Mutating a minibinder against IolC

The target is the IolC protein from the Terrabacteria group.

Target sequence: MTAVALPDIADLDRAVDDLTDALIATTDAAETSTDGSWYIESTVEELRAALAEVASRGRAVGVPASLLAGTSRAWQAGQVELIQISGQITDNLISWLAIHPEKAA

Starting binder sequence: MRERAEEFAREFFRGSAEEARARFRRRGRGGEEDLREVLRFLREKKRKDERLIRELLPPEEREEALRRLERQARAGEENVRKIFELRRLLRR

A model of the two together, with the target as the first chain:
Amino acid sequence: MTAVALPDIADLDRAVDDLTDALIATTDAAETSTDGSWYIESTVEELRAALAEVASRGRAVGVPASLLAGTSRAWQAGQVELIQISGQITDNLISWLAIHPEKAA
Amino acid sequence: MRERAEEFAREFFRGSAEEARARFRRRGRGGEEDLREVLRFLREKKRKDERLIRELLPPEEREEALRRLERQARAGEENVRKIFELRRLLRR
Repeated sequence: MTAVALPDIADLDRAVDDLTDALIATTDAAETSTDGSWYIESTVEELRAALAEVASRGRAVGVPASLLAGTSRAWQAGQVELIQISGQITDNLISWLAIHPEKAA
Repeated sequence: MRERAEEFAREFFRGSAEEARARFRRRGRGGEEDLREVLRFLREKKRKDERLIRELLPPEEREEALRRLERQARAGEENVRKIFELRRLLRR
């Protein structure tokens, strides 16, 4: 029954979809210089924003801040580190949902 | 020549990222078939990026750039698999 998703979970789900789109767009660039100049700055900014929104919506559904802490470093992270932060946040959310099944739709 | 090559690559990657966003924003919240399509896209883009690196960079920079691309592509594919699992859990 997908129609029974709670509003806060639906918001998190949308934030995760946005993170998915940003991750896909960011992953396809090669780094070929000292500062990663071959990535697109707008995709990096979008990935940072998507991570912040996932953190905001995760807090709203009760995810402990410690599981979302990587997002505070996203503002200084380059492209590869942002992808790694995204992976860690995703792992943390998977683990959290596994022990909190009542939070999913 | 190197400055021109870097400028061209920067413009090329911008277009590719915009194309990826348009393609996958419209696909919605698919399951395993969407995951396979995304992975196929990322692998195709990796091959295109490899070709560009070999064409545009001098030999002494090429090997490191290819190693960076491999690390990024591997991390990205792993992330995409995980995030599709997260989406499935959120919707169960």

Every structure and outcome described here is a computed prediction, not a measurement.

The mutation I83→V, in the binder's third helix, comes out far ahead of the starting design in the prediction. Isoleucine lies against the target's V16, L19, T20 and T90. Valine, one carbon shorter, trades V16 for L23. Elsewhere, binder A20 meets target I24, and binder R25 loses its salt bridge to target D21. The smaller side chain may let the helices settle together more closely. This variant becomes the reference, on which mutations are made and judged until another overtakes it.

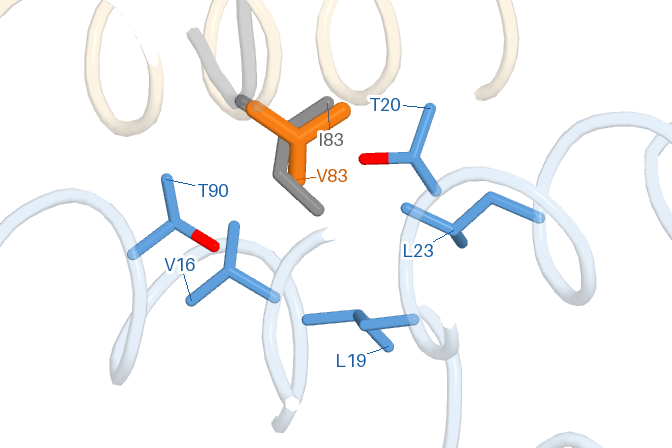
I83→V with target V16, L19, T20, L23 and T90, showing the old side chain in gray, the new one in orange and target residues in blue. Only one of the repeated predictions is pictured each time, with dashes for its possible hydrogen bonds; the description keeps to bonds found in a majority of the models.

In the first helix, A20→S is expected to hurt. Alanine rests on the target's I24 and A25, whereas serine only grazes I24, and binder L57 loses touch with target W38. A polar hydroxyl probably suits this small nonpolar patch less well than a methyl group, so alanine stays.

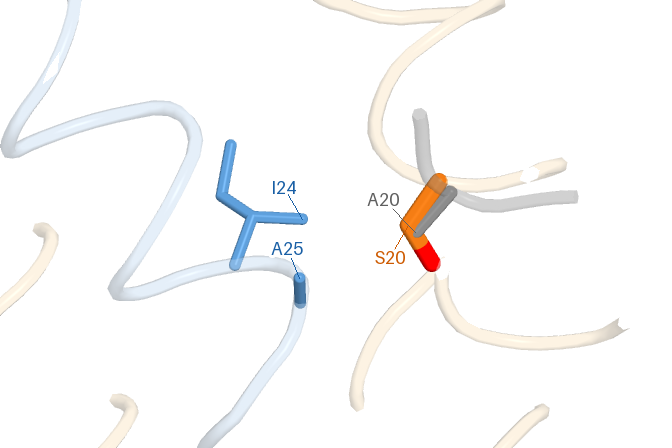
A20→S beside target I24 and A25.

With K82→R, the prediction is about level with the reference. Both side chains touch the target's T90 and form a salt bridge with its D91, and arginine also reaches target G87. Either positive group seems to serve, and the added contact brings no clear gain. Lysine is kept.

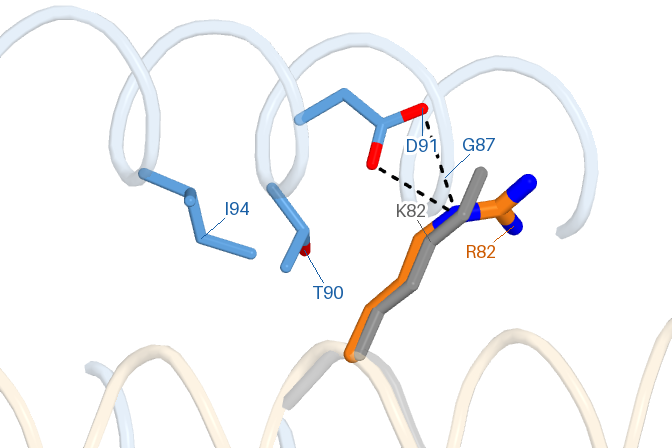
K82→R with target G87, T90, D91 and I94.

The same exchange in the second helix, K45→R, comes out behind in the prediction. Lysine lies along the target's D28, while arginine leaves it to form a hydrogen bond with the backbone of target T26. The charge is unchanged, so the cost may come from how the broader tip of arginine fits this target loop.

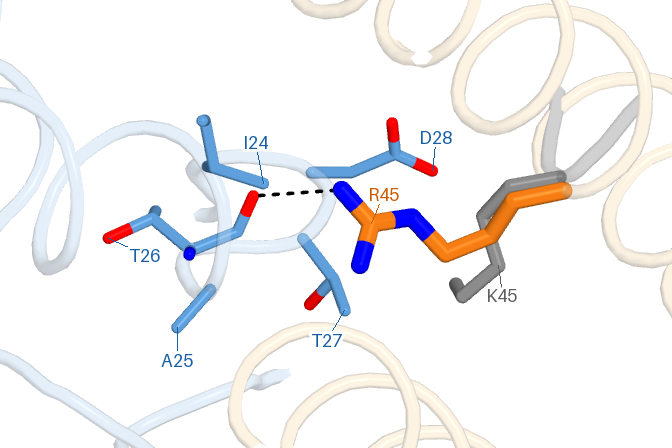
K45→R next to the target stretch from I24 to D28.

F24→M, in the first helix, is expected to hurt a great deal. Phenylalanine sits against target I24, but methionine merely brushes target D21, and the binder shifts position. Binder A20 and L57 lose their contacts with target I24 and W38, and binder D49 ends up near the similarly charged E31 of the target. The rigid ring may brace the interface in a way that a flexible chain cannot.

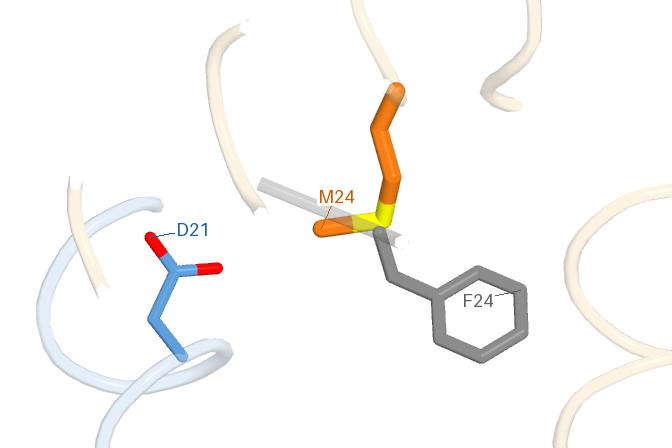
F24→M near target D21, with the old binder superimposed on the new pose.

The second-helix variant L42→F falls far behind in the prediction. Leucine touches target T27, and phenylalanine reaches target I24 as well. However, binder A20 comes away from I24, and binder V83 from target L19. The larger side chain appears to gain its contact by propping other parts of the interface apart.

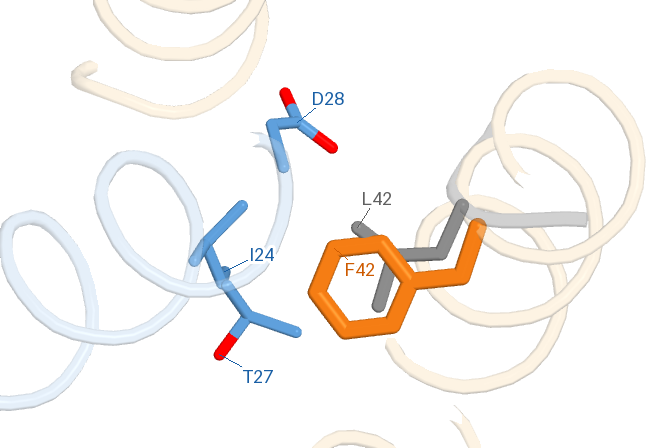
L42→F with target I24, T27 and D28.

One position earlier, F41→Q is expected to make little difference. The ring's contact with target I24 disappears, and glutamine finds no lasting partner. Binder A9 and L57 also lose target W38, and binder A20 loses I24. In exchange, binder L42 meets target D28, binder K45 bonds to that residue's backbone, and binder D49 touches target A30. These gains may offset the losses. The reference keeps phenylalanine.

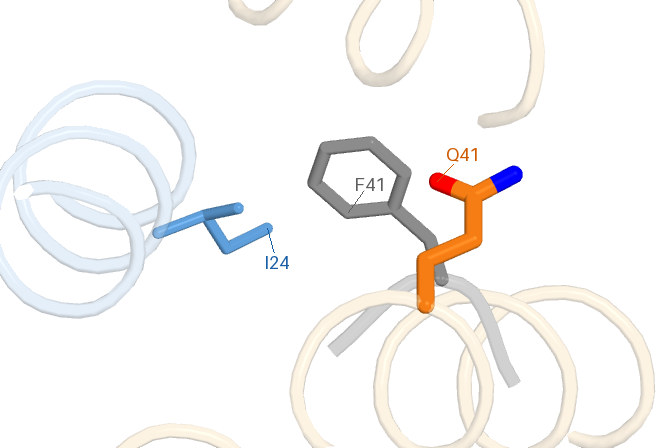
F41→Q beside target I24.

Near the binder's amino terminus, R2→S comes out behind in the prediction. Arginine forms a salt bridge with D35 in a target loop, while the short, uncharged serine has no stable contact with the target. This suggests that a charge pair can contribute even from the very end of a helix.

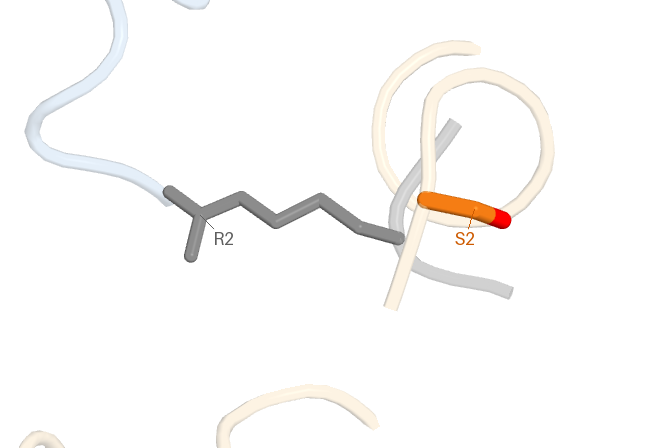
R2→S with the old binder overlaid on the new pose and no target residue near enough to draw.

L42→Y is expected to hurt severely. Where leucine rests on target T27, the tyrosine variant yields no reliable model of the complex, so its contacts cannot be read. Since phenylalanine also does poorly here, the bulk of the ring is a likelier cause than the hydroxyl alone.

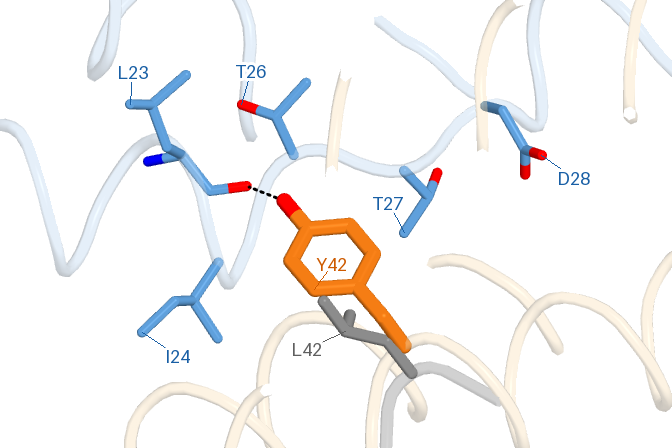
L42→Y with target L23, I24, T26, T27 and D28.

Also in the second helix, V38→H lands far behind the reference in the prediction. Valine belongs to the nonpolar cluster around target I24. With histidine, the binder cannot be placed with confidence. A larger, more polar ring plausibly fits that cluster badly, though there are no dependable contacts to confirm it.

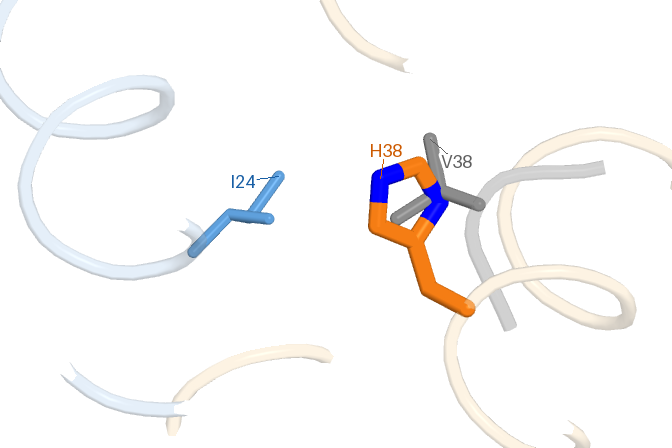
V38→H next to target I24.

Further along that helix, D49→Q is expected to help. Aspartate holds a negative charge close to the target's D28, which is also negative. Glutamine instead lies against target D28 and A29 and forms hydrogen bonds to their backbone, while binder K45 gains a bond to the backbone of target I24. The neutral amide probably both relieves repulsion and supplies a hydrogen bond donor, although this variant cannot separate those effects. The reference now carries I83→V/D49→Q.

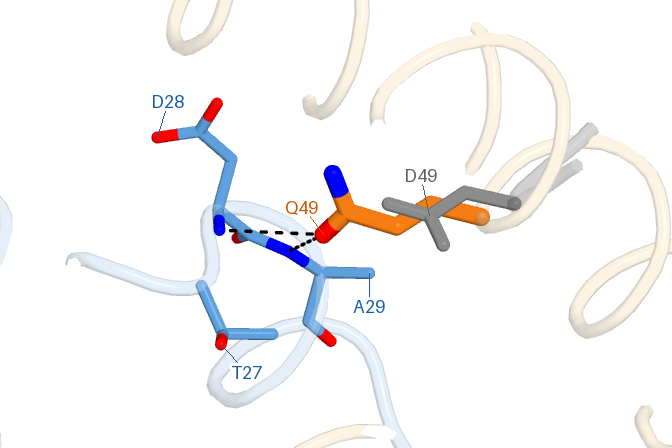
D49→Q with target T27, D28 and A29.

Against this new reference, Q72→A in the third helix comes out behind in the prediction. Glutamine leans on the target's V80, whereas alanine only skims that residue and target D28. A methyl group seems too short to span the gap.

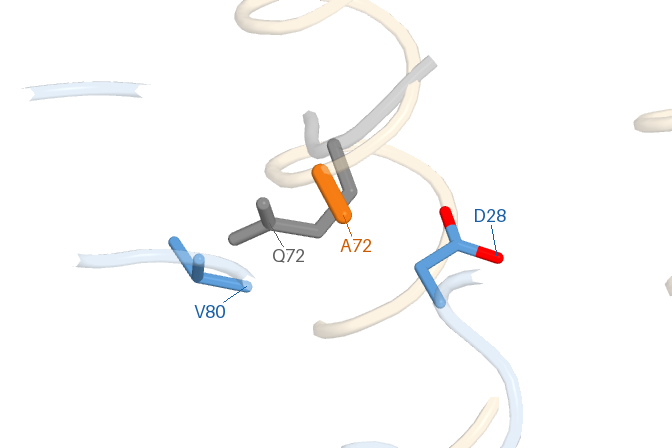
Q72→A near target D28 and V80.

The mutation N79→H is expected to hurt. Asparagine touches target L23 and forms a hydrogen bond to the backbone of target I83. Histidine keeps L23 but bonds to the target's S86 and G87 backbone instead. Meanwhile, binder Q72, K82 and V83 lose their packing against target V80, T90 and L19, respectively. As with L42→F, the new local contacts seem to come at the expense of the wider fit.

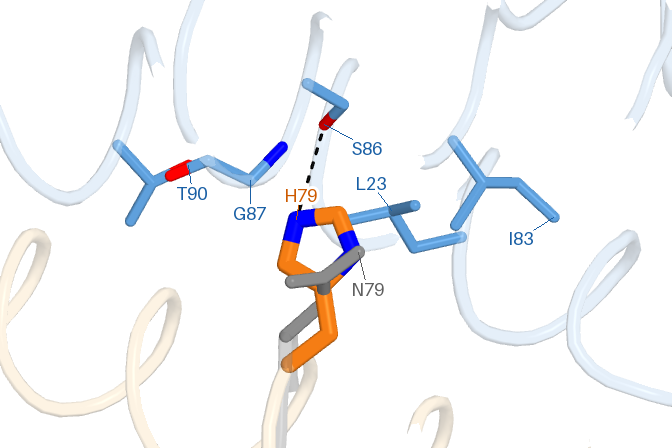
N79→H among target L23, I83, S86, G87 and T90.

In the second helix, I53→L comes out roughly even in the prediction. Isoleucine makes only glancing contact with the target's A29, T32 and W38. Leucine settles onto W38, but binder Q72 parts from target V80. The changes may cancel, and isoleucine is retained.

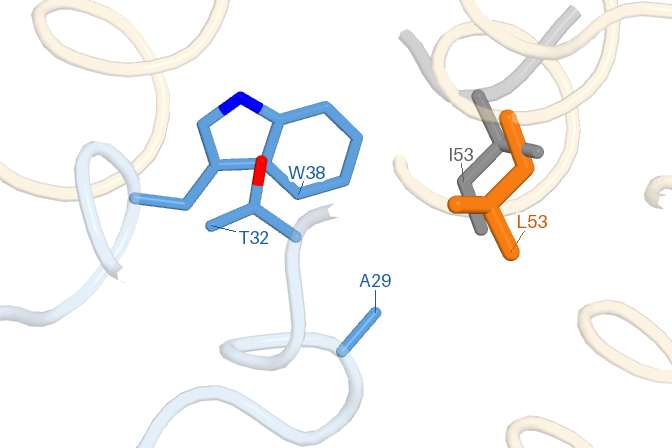
I53→L with target A29, T32 and W38.

V80→W, in the binder's third helix, puts the variant far behind in the prediction. Valine only lightly touches the target's L23 and I24, and with tryptophan no trustworthy arrangement of the complex emerges. A light contact need not mean spare room, and the large ring system probably does not fit.

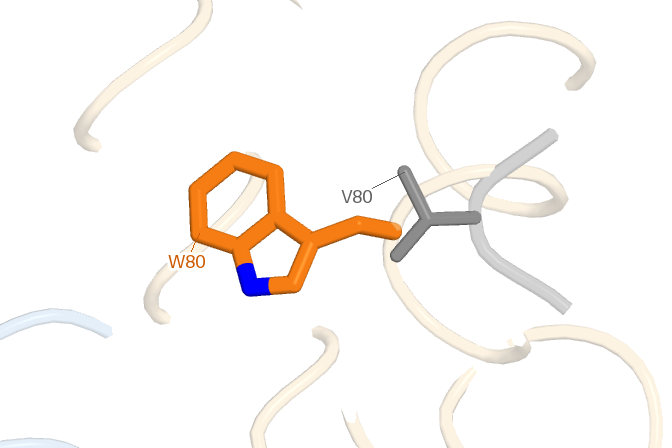
V80→W with the old binder superimposed on the new pose and no target residue close enough to show.

In the same helix, L69→N is expected to hurt. Leucine lies against target D28, while the shorter, polar asparagine makes no persistent contact with the target. Leucine's reach may matter more here than matching the polarity of its partner, and asparagine is also generally less suited to a helix.

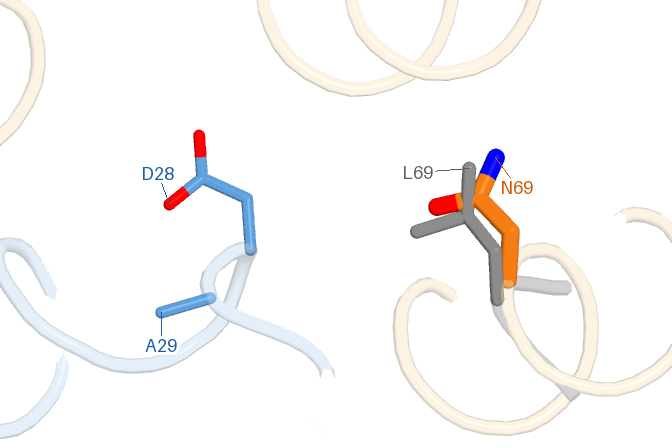
L69→N beside target D28 and A29.

The best design overall is I83→V/D49→Q, which comes out far ahead of the start in the prediction and has a confidently modelled interface.

Final binder sequence: MRERAEEFAREFFRGSAEEARARFRRRGRGGEEDLREVLRFLREKKRKQERLIRELLPPEEREEALRRLERQARAGEENVRKVFELRRLLRR

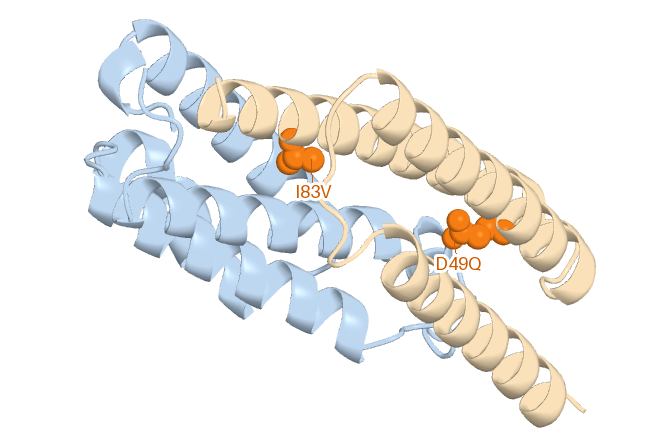
The final complex, with the target in pale blue, the binder in pale orange and the side chains from I83→V/D49→Q as orange spheres.

The predictions favor a binder that covers this target's helices with nonpolar side chains of closely matched size. At binder position 83, valine is preferred to isoleucine against target L19, T20, L23 and T90. Around target I24, they favor the binder's small A20, aromatic F24 and compact V38, with leucine at nearby position 42, while F41 can give way to glutamine. Binder L86 and L90 extend the modelled nonpolar surface, and R87 and R91 pair with target aspartates, though no variant tests these.

Along the target loop around D28, the predictions favor lysine at binder position 45, a neutral glutamine that bonds to the backbone at 49, and leucine at 69. Elsewhere on the binder, they favor the amides of Q72 and N79, arginine at position 2 for target D35, and either lysine or arginine at 82 for target D91. They disfavor a negative charge beside target D28, bulky rings at binder positions 38, 42, 79 and 80, a hydroxyl at 20, methionine in place of the ring at 24, and shortened side chains at 2, 69 and 72.